# Design review of a nanobody against a Nitrobacteraceae helix-turn-helix domain protein

The starting design was a 117-residue nanobody (VHH) modelled against a mostly helical surface of its target, a helix-turn-helix domain protein from Nitrobacteraceae.

Target sequence: MLNPLGKALRKLRIDRGWLLKDMAQGIGVATSFLSGIETGRKAVPAGFVEKIAVWAHLDRGELEELLKAAAKSQREFKITVRSDFSDGDREAAALLARFGELPREKRDSLHLLLKKTFE

Starting nanobody: QVQLQESGGGLVQPGGSLRLSCAASGSTVSGNNVGWYRQAPGKQREPVAISTSSGDTYYAEPVKGRFTISRDNAQNKVYLQMNSLKPEDTAVYYCWLYRPVSGESSWGQGTQVTVSS

In silico complex, binder last:
């Protein structure tokens, strides 16, 4: 079953007349690795969509579609503690890393607050 | 809002060099993906060089070995050093920034590069 990135990449290949192996060869990965990315069995590597963008000559719309799809296919997000972080900033990062431990209603409340904060 | 301002384009002879600059505001260059696209007359906008937040760089085949993308996180700028320029490099060059947090891309207005004798 294809994840969002896998669906977007399949659509791209159909539009361009490519097979899975053509794309895998073009970006220098094994066919099984590309398939694993598209099904969610392997994590999406940093820079993966960008590598495809350069190889495939993606236009603006194609690039933006794949980047959004890759974001939806991510299974891990990292919070890096920068040198300018206060003790409070460090604590906030550590608490956010425990987001998955929250019950659903608290996750929903926090999601709304975070979304509003970053708007 | 994110704003990108390109500069450094112009007319140059074949074999010459130019350095394009892109000043970002409303977002940091640090932590984001940035790059350069170009559009020649009658063609679609195409990627030239991309720098990811992880430090990887990718170059379109026609420019490999001649162009170098770089960042100055302190000044919040992105650069494209273009050496050994060819008439085929003639295009409008666009700065691009992608913010993974919002899922949004931003584009500059473009700067014209013309390579002609």
């Amino acid at each position: 079953m294809l994840n969002p990135l896998g669906k977007a990449l399949r659509k791209l290949r159909i539009d361009r007349g490519w097979l899975l192996k053509d794309m895998a060869q073009g970006i220098g990965v094994a066919t099984s690795f590309l398939s694993g990315i598209e099904t969610g069995r392997k994590a999406v590597p940093a820079g993966f969509v960008e590598k495809i963008a350069v190889w495939a000559h993606l236009d603006r719309g194609e690039l933006e579609e794949l980047l959004k799809a890759a974001a939806k296919s991510q299974r891990e997000f990292k919070i890096t503690v920068r040198s300018d972080f206060s003790d409070g900033d460090r604590e906030a990062a550590a608490l956010l890393a425990r987001f998955g431990e929250l019950p659903r209603e608290k996750r929903d409340s926090l999601h709304l607050l975070l979304k509003k904060t970053f708007e | 809002q994110v704003q990108l301002q390109e500069s450094g384009g112009g007319l140059v002879q074949p074999g010459g060099s130019l350095r394009l600059s892109c000043a970002a505001s409303g977002s940091t260059v640090s932590g984001n993906n940035v790059g350069w696209y170009r559009q020649a007359p009658g063609k679609q906008r195409e990627p030239v060089a991309i720098s990811t937040s992880s430090g990887d760089t990718y170059y379109a085949e026609p420019v490999k070995g001649r162009f170098t993308i770089s960042r100055d996180n302190a000044q919040n700028k992105v650069y494209l050093q273009m050496n050994s320029l060819k008439p085929e490099d003639t295009a409008v060059y666009y700065c691009w920034l992608y913010r993974p947090v919002s899922g949004e891309s931003s584009w500059g207005q473009g700067t014209q590069v013309t390579v002609s004798s």

Residues are numbered sequentially along each chain, not by an antibody scheme. All structures and binding outcomes described here were computed, and none was measured.

The nanobody engaged the target with both its CDR loops and its framework. From CDR2, Ile50 and Thr52 rested against target Glu50, while Tyr58 lay across target Glu50, Lys51 and Val54. Asn33 of CDR1 formed a hydrogen bond to the same glutamate. From CDR3, Trp96 covered target Leu63 and Leu67, Tyr98 also met Leu67, and Ser105 sat against Glu64.

In the framework, Tyr37 contacted target Leu63, Pro47 met target Val54 and His57, and Trp107 leaned on target Arg60 while hydrogen bonding to Glu64. Binder Arg45 placed its positive charge near that of target Arg60.

Each variant was made from, and compared with, the best design up to that point, called the working design.

1. Swapping binder Tyr58 to Phe and Gly103 to Gln together improved predicted binding. Without its hydroxyl, the ring at 58 kept its place on target Glu50, Lys51 and Val54 and also met Gly47. In CDR3, Gly103 had only grazed target Lys68, whereas glutamine settled against Ala71. Either the less polar ring or the added side chain could have accounted for the gain. Both were carried forward in the new working design.

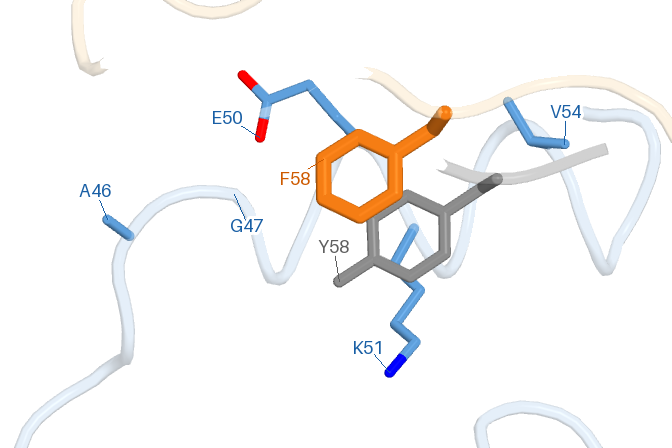
Binder Tyr58 to Phe, with the old side chain in gray, the new one in orange, and target Ala46, Gly47, Glu50, Lys51 and Val54 in blue. Each close-up shows one of several predicted models, with close polar atoms joined by dashes; the text counts only contacts that most of the models share.

2. The variant with binder Phe58 to Asn and Arg99 to Lys was predicted to bind far worse. It could not be placed reliably on the target, so its contacts were unknown. Phe58 had spanned target Gly47, Glu50, Lys51 and Val54, and Arg99 in CDR3 had hydrogen bonded to the backbone of target Phe118. Losing the broad ring, the arginine's reach or both may have been responsible. Neither swap was kept.

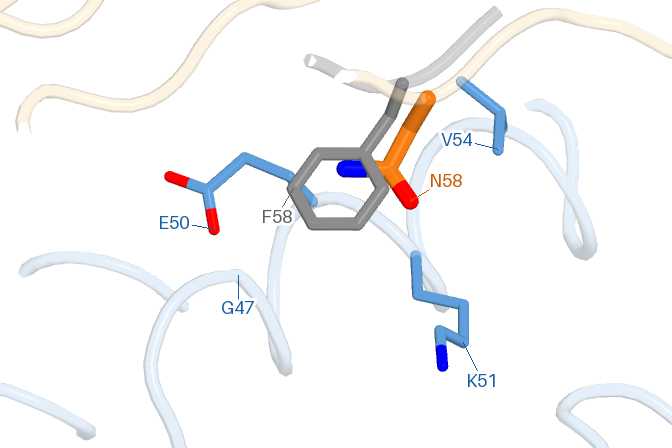
Binder Phe58 to Asn, beside target Gly47, Glu50, Lys51 and Val54.

3. Binder Thr52 to Leu, paired with Tyr98 to Gln, was predicted to be very harmful. The old residues had rested on target Glu50 and Leu67 respectively, and no dependable arrangement emerged for the new ones. A polar amide is plausibly a poorer partner for leucine than an aromatic ring, but the two swaps could not be judged separately. The working design stood.

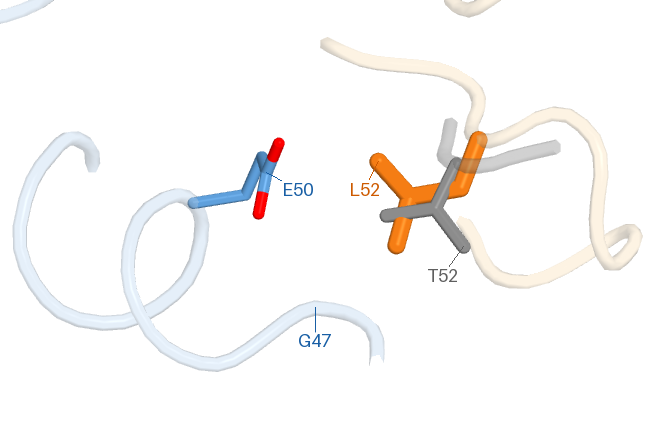
Binder Thr52 to Leu, near target Gly47 and Glu50.

4. Predicted binding was essentially unchanged by binder Asp56 to Tyr. This CDR2 aspartate had only brushed Ala46, in a target loop, and tyrosine made fuller contact with it. The added contact brought no evident benefit, perhaps because alanine offers a large ring little surface to bury. Asp56 was retained.

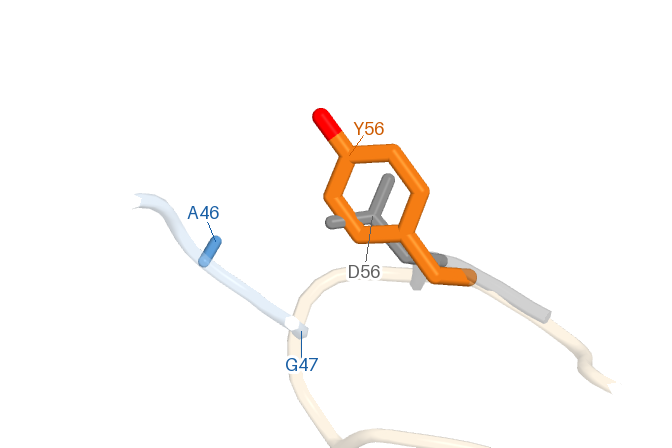
Binder Asp56 to Tyr, alongside target Ala46 and Gly47.

5. With binder Ser54 to Phe and Tyr98 to Arg, predicted binding was sharply reduced. Ser54 in CDR2 had been at the fringe of target Ala46 and Tyr98 had lain against Leu67, but the variant gave no trustworthy complex. Extra bulk beside the target loop or a charge next to the leucine could each have been at fault. The pair was dropped.

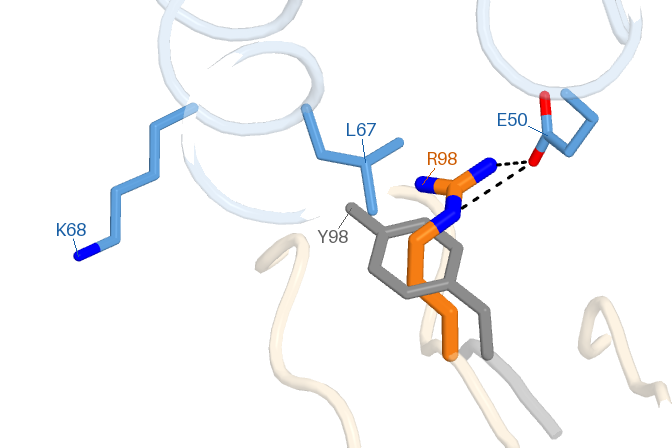
Binder Tyr98 to Arg, with target Glu50, Leu67 and Lys68.

6. On its own, binder Tyr98 to Leu was predicted to be very harmful. With the ring removed from target Leu67, the nanobody no longer had a well-defined position. Leucine is hydrophobic, so the result suggested that the site needed something more, such as tyrosine's size or flat face. Tyr98 stayed.

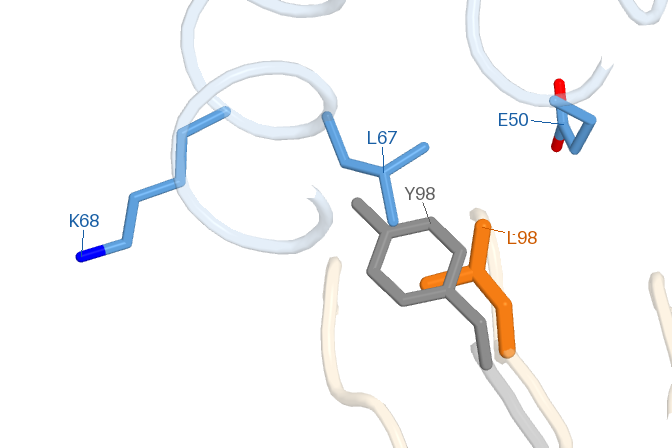
Binder Tyr98 to Leu, with target Glu50, Leu67 and Lys68.

7. A variant combining binder Thr52 to Tyr and Tyr59 to Leu was predicted to bind worse. Where threonine had simply rested on target Glu50, Tyr52 met Ala46 and hydrogen bonded to Glu50 and the Gly47 backbone. Leu59 gave up tyrosine's faint contact with target Val54. Elsewhere, binder Gln44 came against target His57, Leu58 and Asp59, but binder Asn33 lost its hydrogen bond to Glu50, and binder Pro47 and Ile50 parted from His57 and Val54 respectively. These scattered changes suggested that the nanobody had shifted to a poorer fit, though neither swap could be singled out. Both were discarded.

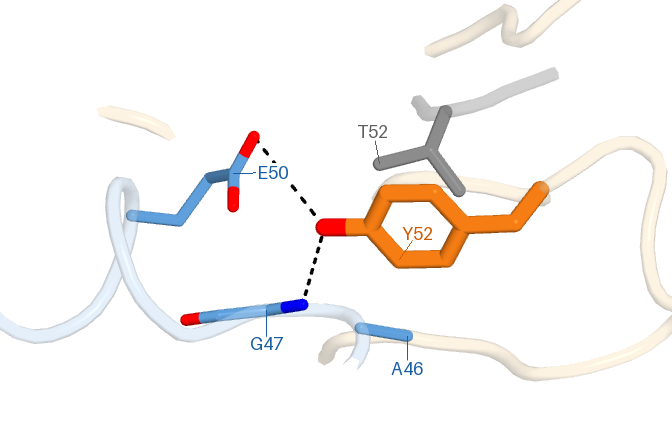
Binder Thr52 to Tyr, near target Ala46, Gly47 and Glu50.

8. Binder Trp96 to Met greatly reduced predicted binding. The tryptophan had bridged target Leu63 and Leu67, a helical turn apart, and without it the model found no convincing placement. A thin, flexible methionine probably could not cover this hydrophobic patch as the rigid indole had. The working design kept Trp96.

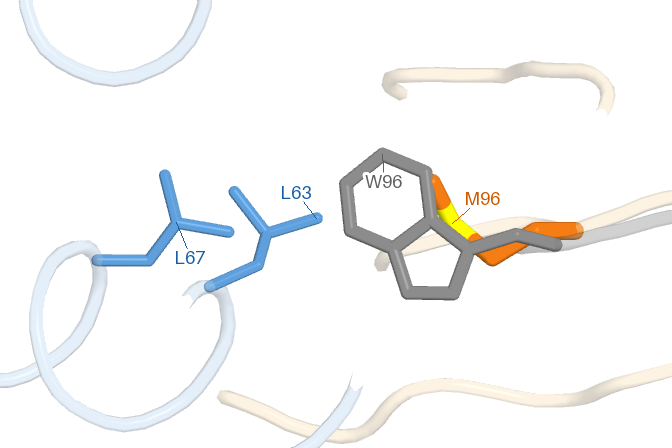
Binder Trp96 to Met, opposite target Leu63 and Leu67.

9. The nanobody with Tyr98 to Met was predicted to bind far worse. Tyrosine had covered target Leu67, while methionine's contacts could not be assigned with confidence. A second nonaromatic hydrophobic residue had now failed here, strengthening the inference that the ring mattered. The swap was not adopted.

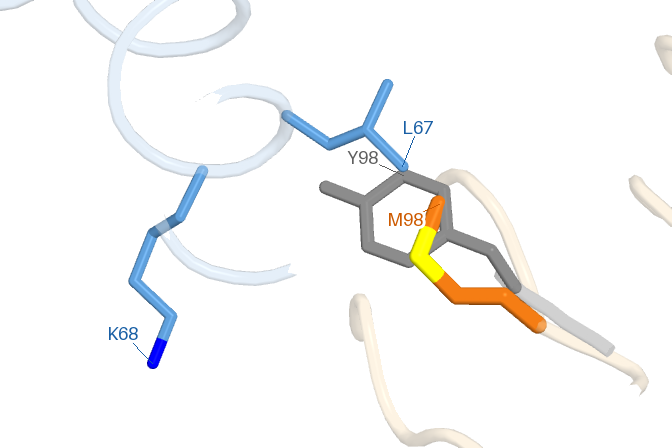
Binder Tyr98 to Met, beside target Leu67 and Lys68.

10. Binder Phe58 to His was predicted to be harmful. Histidine still lay on target Glu50, Lys51 and Val54 but no longer reached Gly47. Its smaller, more polar ring was probably a poorer match for the valine and the hydrocarbon stems of the two charged residues. Phe58 remained.

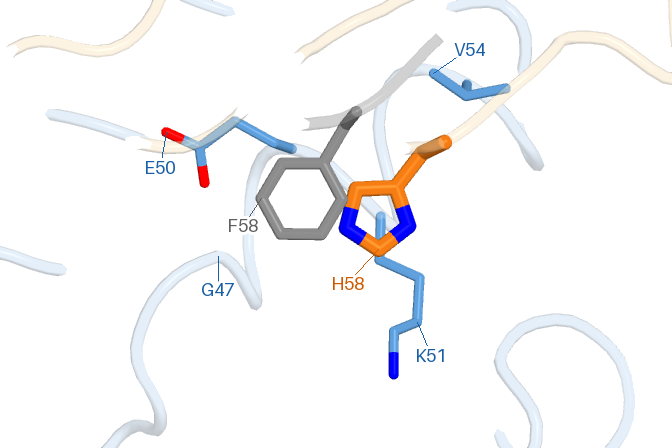
Binder Phe58 to His, among target Gly47, Glu50, Lys51 and Val54.

11. Changing binder Phe58 to Ser reduced predicted binding. Serine held on to target Val54 but lost Gly47, Glu50 and Lys51. Farther away, binder Gln103 gained contact with target Lys68, and binder Trp107 lost its hydrogen bond to Glu64. A short polar side chain appeared unable to cover this stretch of helix, and the working design was left as it was.

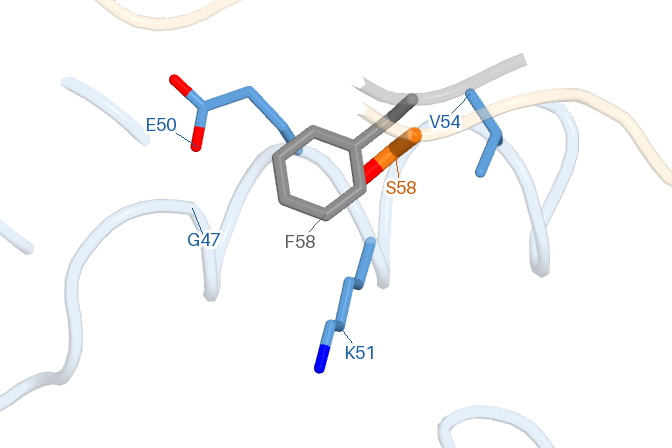
Binder Phe58 to Ser, among target Gly47, Glu50, Lys51 and Val54.

12. For binder Tyr98 to Glu, the predicted result was much worse binding. The ring on target Leu67 was gone, and no reliable binding geometry was found. A carboxylate suits a leucine surface poorly, although the failure of neutral replacements made the missing ring the simpler explanation. Tyrosine was again retained.

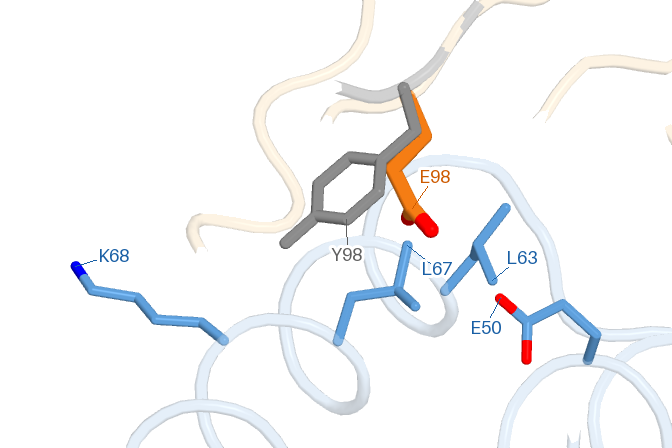
Binder Tyr98 to Glu, with the variant superimposed on the earlier design's pose, near target Glu50, Leu63, Leu67 and Lys68.

13. Binder Ile50 to Tyr was predicted to be harmless, with no clear gain. Isoleucine had contacted target Glu50 and Val54 in the working design, and tyrosine kept both while extending to Ala53 and Leu63. There was evidently room for a ring, but the contacts did not explain why wider coverage failed to help. Ile50 stayed.

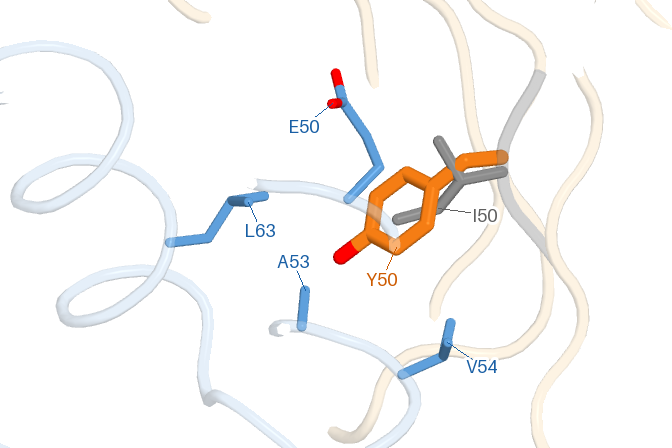
Binder Ile50 to Tyr, with target Glu50, Ala53, Val54 and Leu63.

14. Swapping binder Asn33 to Arg left predicted binding about the same. The hydrogen bond to target Glu50 became a salt bridge, and the arginine also reached Leu67. Binder Glu46 gained a hydrogen bond to target His57, and binder Val101 and Gln103 met target Lys115 and Lys68 respectively. However, binder Trp107 lost its hydrogen bond to Glu64. That loss, or the cost of stripping water from the charges, may have offset the gains. The swap was not carried forward.

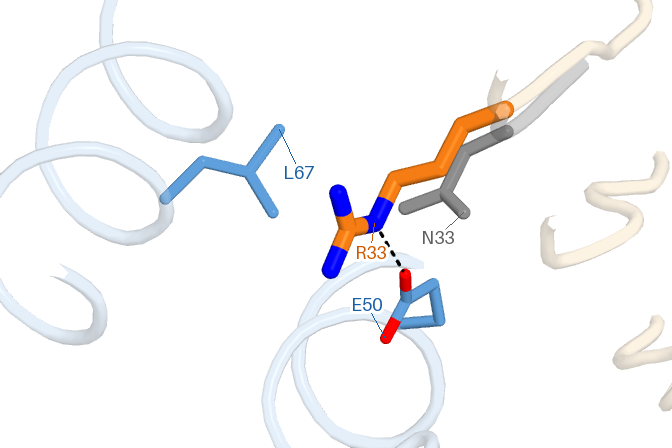
Binder Asn33 to Arg, beside target Glu50 and Leu67.

15. Binder Asp56 to Glu made no real difference to predicted binding. Aspartate had skimmed target Ala46, and the longer glutamate skimmed both Ala46 and Gly47. Together with the tyrosine result, this suggested a tolerant position at the rim of the interface. The working design kept Asp56.

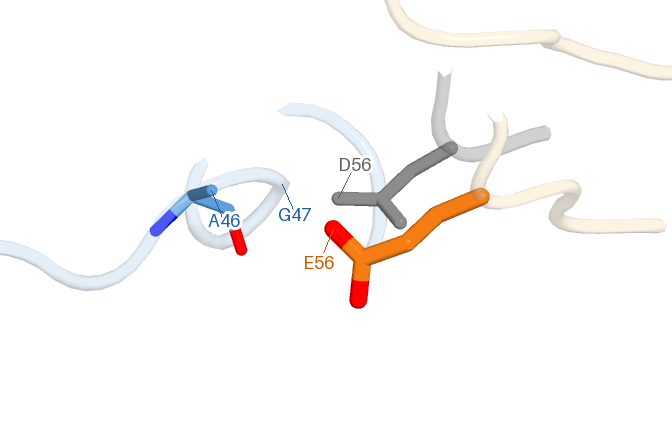
Binder Asp56 to Glu, alongside target Ala46 and Gly47.

16. The variant with binder Tyr98 to Trp was predicted to bind better. Tryptophan preserved the contact with target Leu67 and extended it to Lys68. Unlike the other replacements here, it kept a flat aromatic face, and its larger ring system probably covered the lysine's hydrocarbon stem as well as the leucine. This variant became the working design.

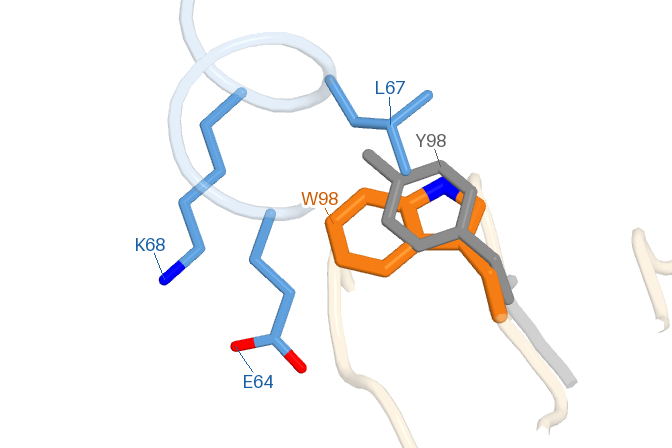
Binder Tyr98 to Trp, with target Glu64, Leu67 and Lys68.

17. Binder Thr52 to Ile was predicted to be helpful. Isoleucine stayed against target Glu50 and added contact with Ala46. It shares threonine's branching close to the backbone, so it may have supplied more nonpolar surface without disturbing the fit. Leucine and tyrosine lack that branching, but each had been tried only alongside another swap, so a shape preference remained unproven. Ile52 was kept.

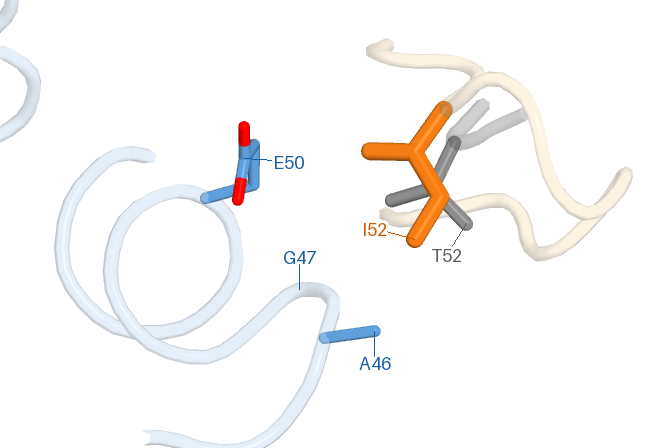
Binder Thr52 to Ile, near target Ala46, Gly47 and Glu50.

The best design overall was variant 17, which carried Thr52 to Ile, Tyr58 to Phe, Tyr98 to Trp and Gly103 to Gln. It was predicted to bind far better than the starting nanobody, although confidence in its modelled interface was only moderate.

Final nanobody: QVQLQESGGGLVQPGGSLRLSCAASGSTVSGNNVGWYRQAPGKQREPVAISISSGDTFYAEPVKGRFTISRDNAQNKVYLQMNSLKPEDTAVYYCWLWRPVSQESSWGQGTQVTVSS

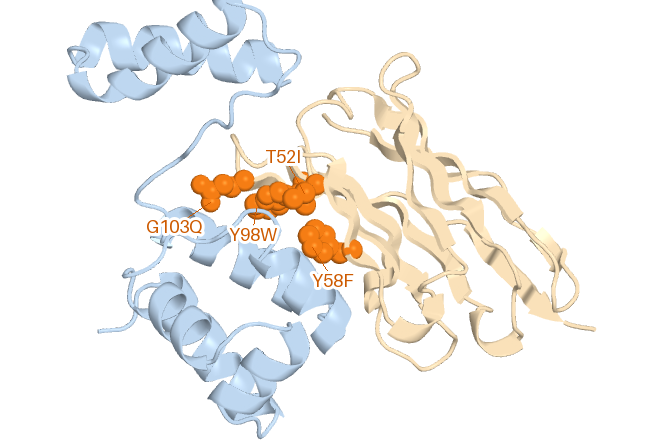
The whole final complex, with the target in pale blue, the binder in pale orange and the side chains that differ from the start as orange spheres.

Against this target, the predictions favored broad aromatic side chains laid over two helical patches. On the patch formed by target Leu63, Leu67 and Lys68, they favored tryptophan at binder positions 96 and 98, with tyrosine a workable second choice at 98. Around target Glu50, Lys51 and Val54 and the adjoining loop, they favored phenylalanine at binder 58 over smaller polar residues, and isoleucine at 52 over threonine. Any advantage of Phe58 over tyrosine was never separated from that of Gln103. Binder Asn33 and Ile50 and framework Tyr37, Pro47 and Trp107 remained as surrounding contacts, though the framework positions were not varied.

The swaps to avoid, by these predictions, were those that removed the ring at binder 96 or 98, even for another hydrophobic residue, or made 58 smaller and more polar. Larger side chains at binder 33, 50 and 56 were tolerated but brought no predicted gain, even when they added a salt bridge or wider contact. The clearest predicted gains came from modestly enlarging a side chain already in contact while preserving its general shape.